Researcher: The target is Immunity protein 30: MEEELAYYIRINADWNEESFIKMMRLIRNVMEDYSDDLYYHKTFVFYCTEIIRIVIGTISREEFCNSWSEGYTKESYKDFIVERINQLKLLQEDFIMTF

The starting antibody Fv is: VH: EVQLVQSGAEVKKPGSSVKVSCKASGGSIRNYAISWVRQAPGQGLEWMGGIYTLFDEINYAQKFQGRVTITADESTSTAYMELSSLRSEDTAVYYCARRVSFLSMRFSGLGSWGQGTLVTVSS VL: NFMLTQPHSVSESPGKTVTISCTRSSGKISRRRLYWYQQRPGSAPTTVIYRATRRPSGVPDRFSGSIDSSSNSASLTISGLKTEDEADYYCQSADKKTKSLVFGGGTKLTVL

Modeller: Every structure and binding outcome here comes from prediction rather than measurement.

Researcher: Numbering sequentially along each chain, with H: for heavy and L: for light, assess whether H:F55E damages binding.

Modeller: It does; predicted binding suffers badly. H:Phe55, in CDR-H2, lies against the target's Ile21, Met24, Arg25 and Arg28. With glutamate, no reliable complex emerges. Despite the nearby arginines, a negative charge seems a poor replacement for the ring's packing.

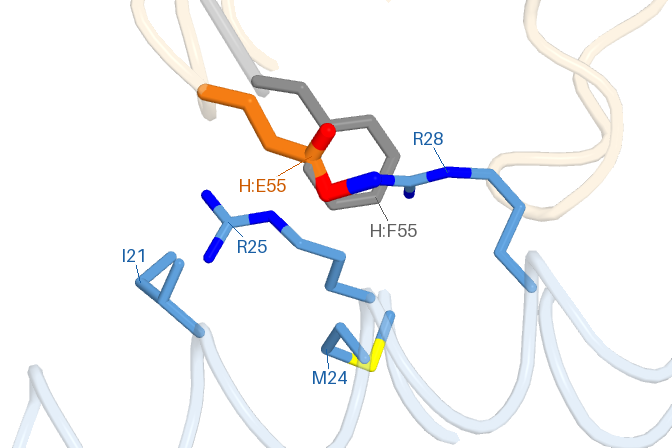
H:F55E, with the old side chain gray, the new one orange, and target Ile21, Met24, Arg25 and Arg28 blue. Throughout, dashed lines are the polar contacts of just the one model drawn; only those that persist from model to model count as bonds in the text.

Researcher: Does H:S101F cost us anything in binding?

Modeller: No cost; predicted binding holds. This CDR-H3 position trades a hydrogen bond to target Asp94 for packing against Asp94 and Met97, apparently an even exchange. The start remains the running best.

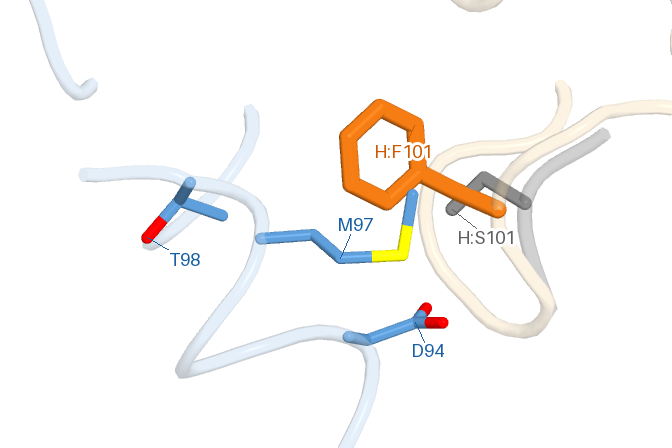
H:S101F beside target Asp94, Met97 and Thr98.

Researcher: Might the H:S104N variant be expected to bind more poorly?

Modeller: No; similar binding is expected. Serine only grazes target Asp94, whereas asparagine rests against Met31 and Asp94 and hydrogen-bonds to Thr98, with its backbone bonding to Asp94. The added contacts bring no clear benefit, and the substitution is not kept.

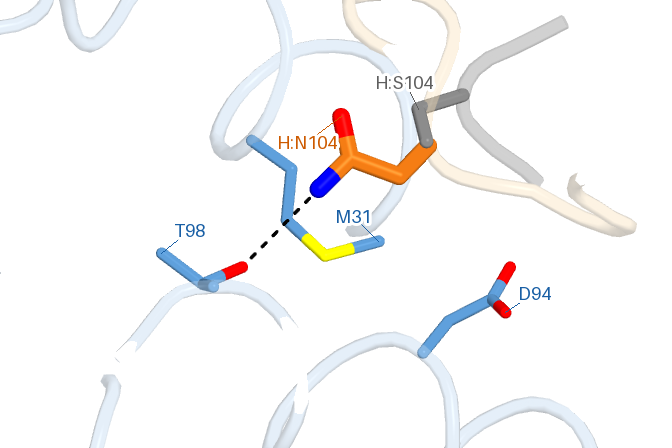
H:S104N beside target Met31, Asp94 and Thr98.

Researcher: Would H:R30P, H:F55R, H:F102L and L:R54P together disrupt binding?

Modeller: Yes, predicted binding is severely disrupted, with no dependable pose. In the running best, H:Arg30 pairs with target Glu83, L:Arg54 bonds to the backbone of target Phe99, and both phenylalanines cover helical surface around target Met24. Lost packing or proline's backbone constraints could contribute, but this trial cannot separate them.

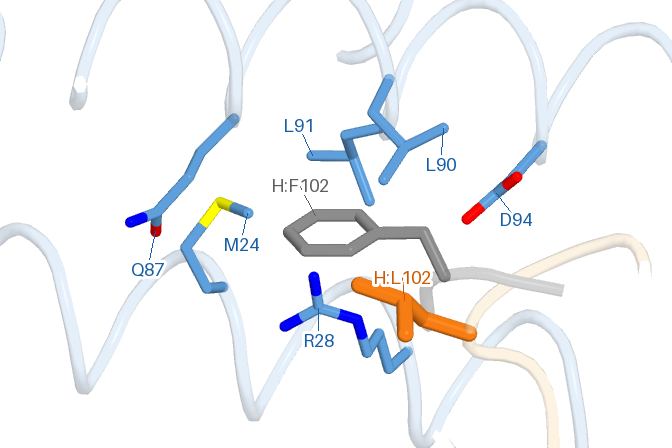
H:F102L among target Met24, Gln87, Leu90, Leu91 and Asp94.

Researcher: Assess whether H:V100I damages binding.

Modeller: It doesn't; modelled binding is stable. H:Val100, in CDR-H3, has no consistent partner, while the longer isoleucine reaches target Met97. Elsewhere, L:Arg54 loses its bond to target Phe99. The running best is unchanged.

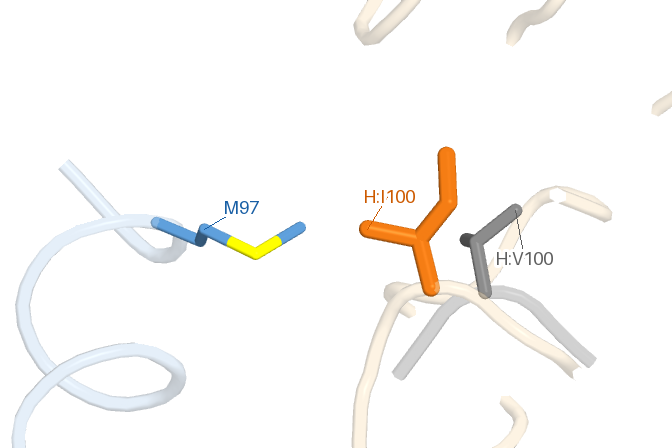
H:V100I beside target Met97.

Researcher: Does H:F102I cost us anything?

Modeller: Yes, predicted binding weakens. H:Phe102, in CDR-H3, spans target Met24, Gln87, Leu90 and Leu91. Isoleucine keeps the backbone hydrogen bond to target Asp94 but misses Leu91, suggesting that a smaller, branched side chain underfills this patch.

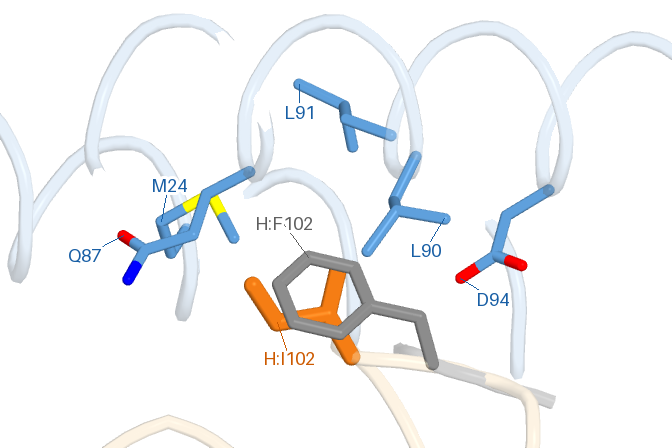
H:F102I among target Met24, Gln87, Leu90, Leu91 and Asp94.

Researcher: Might a variant combining H:S28N, H:S101F, H:S104N and L:K28R bind more poorly?

Modeller: No; it is expected to bind better, and becomes the running best with all four substitutions. H:Phe101 replaces serine's hydrogen bond with packing against target Asp94 and Met97, while H:Asn104 only brushes the target. H:Asn28, like the serine before it, has no stable contact, and L:Arg28 gives up lysine's salt bridge to target Asp37. Elsewhere, H:Glu57 gains a salt bridge to target Arg25. Neither H:S101F nor H:S104N helps alone, so no single substitution can take the credit.

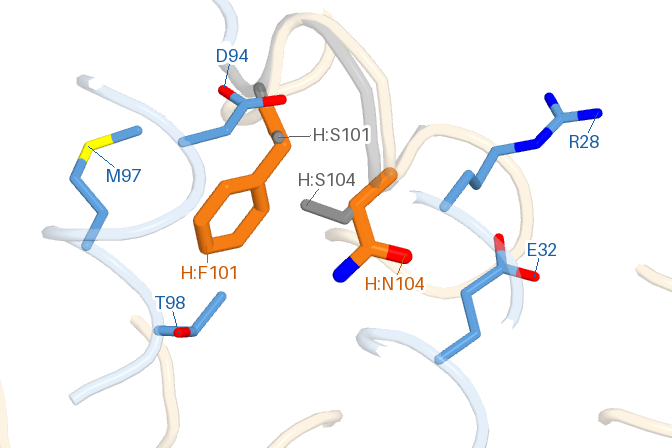
H:S101F and H:S104N near target Arg28, Glu32, Asp94, Met97 and Thr98.

Researcher: Would H:L103Y disrupt binding in that design?

Modeller: Yes, computed binding falls sharply. H:Leu103, in CDR-H3, nestles among target Met24, Arg28, Met31 and Leu91. Tyrosine leaves Arg28 and Met31 for Gln87 and Leu90, while H:Phe102 loses its packing against target Met24 and Gln87. The larger ring probably crowds its neighbour out of place.

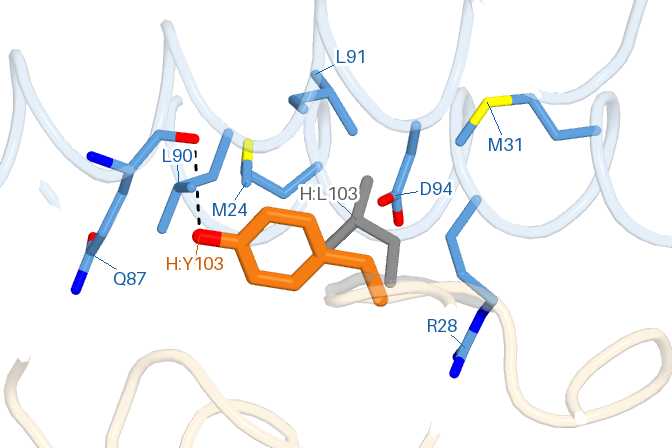
H:L103Y among target Met24, Arg28, Met31, Gln87, Leu90 and Leu91.

Researcher: Assess whether H:R30W, H:N31H, H:F101I and H:N104R together damage binding.

Modeller: They do; predicted binding suffers greatly, and the complex becomes uncertain. Replacing H:Arg30 removes a positive charge near target Arg84, which might seem helpful. But the set also alters H:Asn31, which hydrogen-bonds to target Glu83 and Gln87, removes the H:Phe101 ring, and introduces arginine near target Arg28. Any of these could matter.

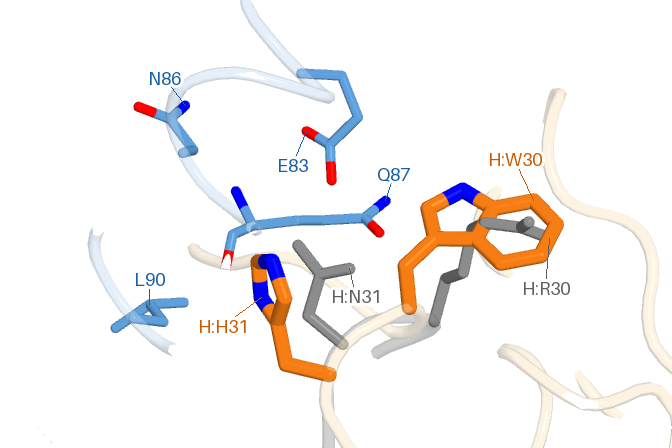
H:N31H and H:R30W near target Glu83, Asn86, Gln87 and Leu90.

Researcher: Does H:E57D cost us anything?

Modeller: Yes, much of the predicted binding is lost. H:Glu57, in CDR-H2, forms salt bridges with target Arg25 and Arg28, and the aspartate variant cannot be placed reliably. It keeps the charge but is one carbon shorter, so reach probably matters.

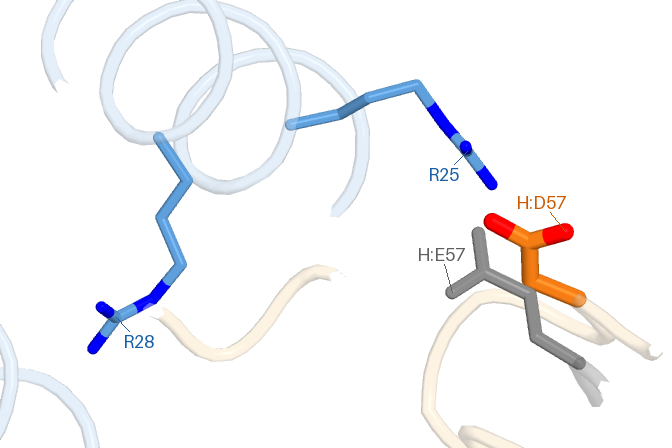
H:E57D beside target Arg25 and Arg28.

Researcher: Might H:V100K, H:F102Y, H:R106G and L:R31E together make a poorer binder?

Modeller: Yes, far poorer binding is expected. H:Lys100 loses valine's light touch on target Met97, H:Tyr102 misses target Leu91, and H:Gly106 cannot keep arginine's salt bridge to target Glu32. L:Glu31 loses contact with target Asp36, plausibly through charge repulsion. Their separate shares are unknown.

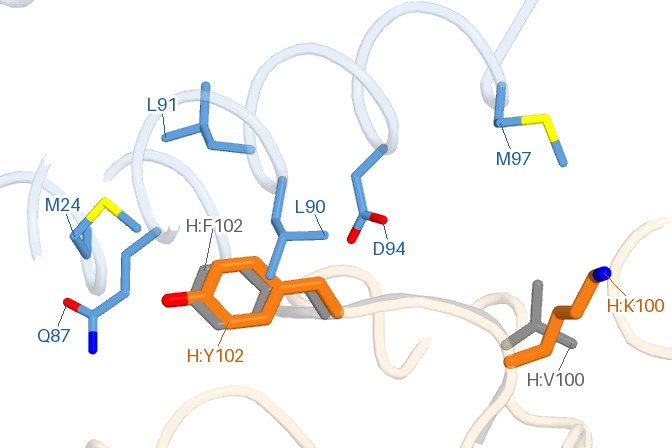
H:F102Y and H:V100K near target Met24, Gln87, Leu90, Leu91 and Met97.

Researcher: Would H:F102I disrupt binding now that its neighbour is H:Phe101?

Modeller: Yes, modelled binding is weaker here too. Isoleucine retains target Leu90 and the backbone bond to Asp94, but loses the ring's packing against Met24, Gln87 and Leu91. Hydrophobicity alone appears insufficient.

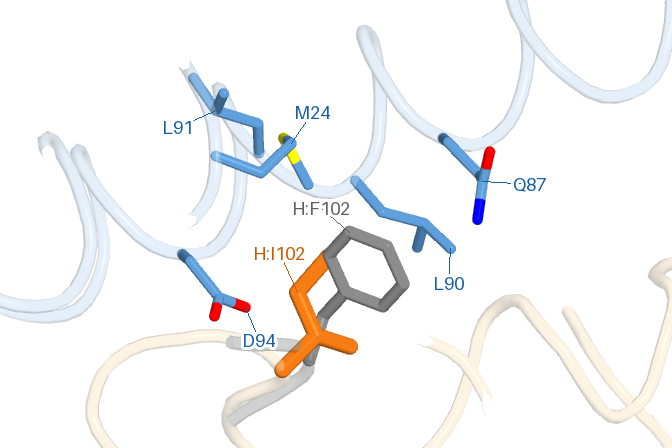
H:F102I with target Met24, Gln87, Leu90, Leu91 and Asp94.

Researcher: Assess whether H:V100I damages binding in this background.

Modeller: It doesn't; predicted binding improves, making this the running best. Valine only skims target Met97, while isoleucine's extra carbon lets it settle against that nonpolar side chain. The same substitution is neutral in the starting design. Perhaps it benefits from H:Phe101, which also meets target Met97, though that pairing is not isolated.

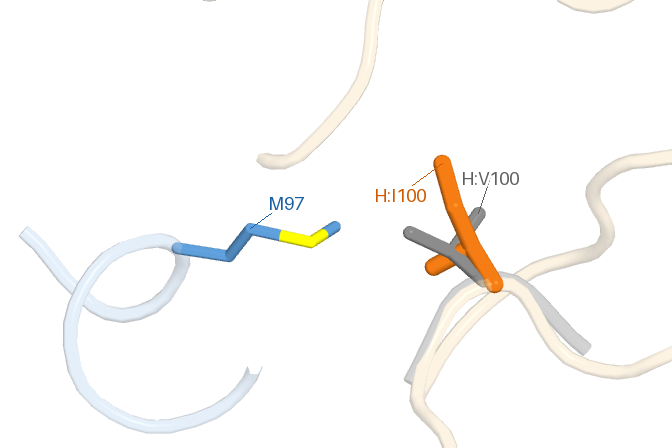
H:V100I next to target Met97.

Researcher: Does L:Y50I cost us anything?

Modeller: Yes, computed binding drops. Although a framework residue, L:Tyr50 also leans on target Met97, whereas isoleucine makes no lasting contact. The ring probably helps enclose the methionine, though contacts also shift in the heavy-chain loops.

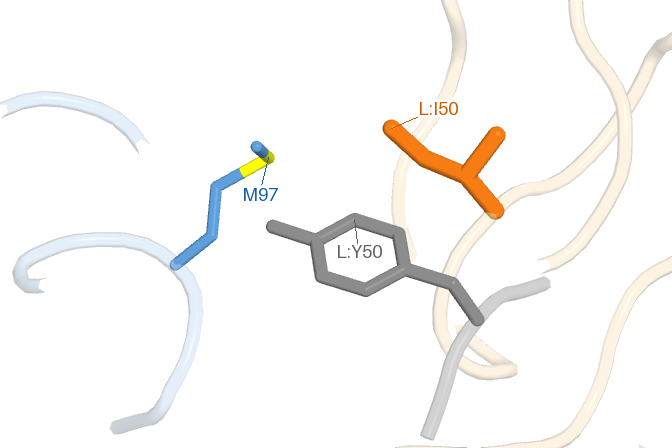
L:Y50I beside target Met97.

Researcher: Might a variant with H:L103H, L:S30W, L:R32M and L:R51H bind more poorly?

Modeller: Yes, much poorer binding is expected, and no trustworthy pose remains. Polar histidine may suit the largely nonpolar site of H:Leu103 badly, and tryptophan adds bulk where L:Ser30 grazes target Asp36. The hydrogen bonds from L:Arg32 and L:Arg51 to the target backbone, at Tyr34 and Thr98 respectively, are also at risk. No single cause is established.

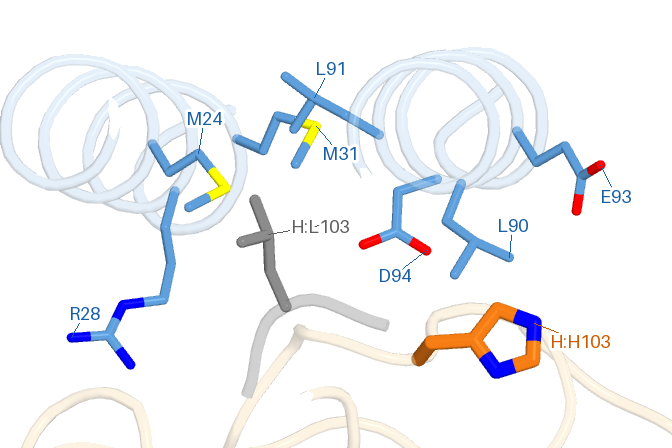
H:L103H, overlaid on the earlier design's pose, among target Met24, Arg28, Met31, Leu91 and Asp94.

Researcher: Would H:N31H, H:F55Y, H:M105K and L:R54M together disrupt binding?

Modeller: Yes, predicted binding is heavily disrupted. In the running best, H:Asn31 and L:Arg54 supply hydrogen bonds, H:Phe55 covers the patch around target Ile21, and H:Met105 rests on target Met31 and Glu32. An added hydroxyl or charge might be hard to bury at these packing sites, but without a credible pose the cause stays open.

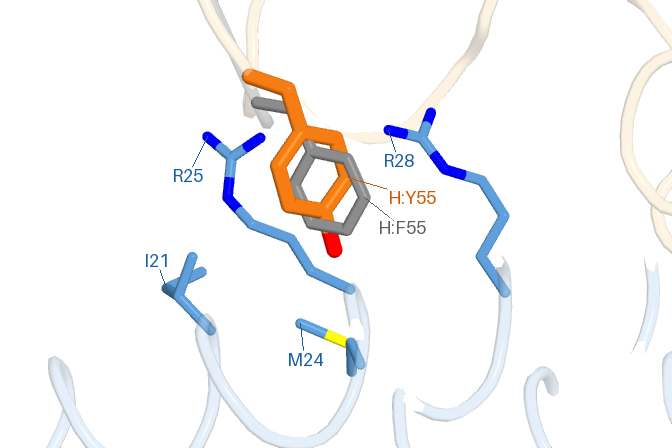
H:F55Y, overlaid on the earlier design's pose, beside target Ile21, Met24, Arg25 and Arg28.

Researcher: Assess whether H:F101Y, H:F102L, H:R106K and L:R51T together damage binding.

Modeller: They do; modelled binding suffers severely. H:Tyr101 adds a hydrogen bond to the backbone of target Met97 but leaves Thr98. H:Leu102 packs only against target Leu90, H:Lys106 loses the salt bridge to target Glu32, and L:Thr51 no longer reaches target Thr98. Together, these losses plausibly outweigh the gains.

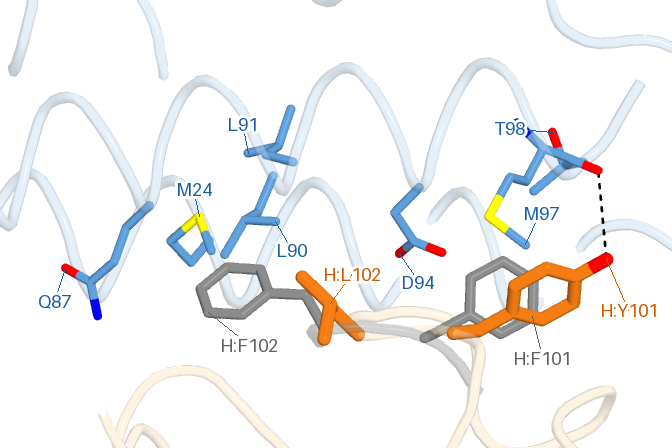
H:F102L and H:F101Y near target Met24, Leu90, Leu91, Asp94, Met97 and Thr98.

Researcher: Does H:F55I cost us anything?

Modeller: Yes, a large loss of binding is predicted. H:Phe55 stretches across target Ile21, Met24, Arg25 and Arg28, while the isoleucine variant has no well-defined placement. Since glutamate also fares badly, the site seems to need a broad, flat ring that can lie against both nonpolar residues and arginines.

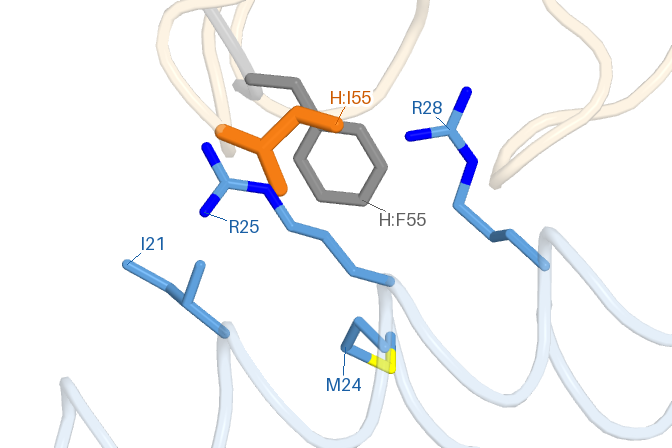
H:F55I beside target Ile21, Met24, Arg25 and Arg28.

Researcher: Which design is best overall?

Modeller: The one carrying H:S28N, H:V100I, H:S101F, H:S104N and L:K28R, predicted to bind far better than the start, with a confidently modelled interface: VH: EVQLVQSGAEVKKPGSSVKVSCKASGGNIRNYAISWVRQAPGQGLEWMGGIYTLFDEINYAQKFQGRVTITADESTSTAYMELSSLRSEDTAVYYCARRIFFLNMRFSGLGSWGQGTLVTVSS VL: NFMLTQPHSVSESPGKTVTISCTRSSGRISRRRLYWYQQRPGSAPTTVIYRATRRPSGVPDRFSGSIDSSSNSASLTISGLKTEDEADYYCQSADKKTKSLVFGGGTKLTVL

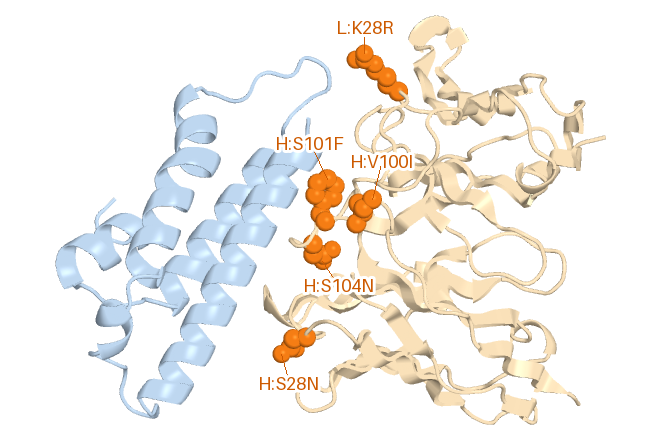
The final complex, with the target pale blue, the binder pale orange, and side chains that differ from the start as orange spheres.

Researcher: What does this target want from a binder?

Modeller: The predictions favor closely fitted nonpolar side chains on its helices: H:Phe55 over target Ile21 and Met24, with H:Phe102 and H:Leu103 between target Met24 and Leu91, their backbones bonding to Asp94. They also favor surrounding target Met97 with H:Ile100, H:Phe101 and L:Tyr50.

Around that core, the preferred design uses long charged side chains. H:Glu57 reaches target Arg28, H:Arg106 pairs with target Glu32, and light-chain arginines bond to the target backbone, although these binder arginines are only changed alongside other residues.

The clearest things to avoid are replacing the rings of H:Phe55, H:Phe102 or L:Tyr50 with isoleucine, putting glutamate in place of H:Phe55, enlarging H:Leu103 to tyrosine, and shortening H:Glu57. At these sites, predicted binding appears to depend on shape and reach as well as on charge or hydrophobicity.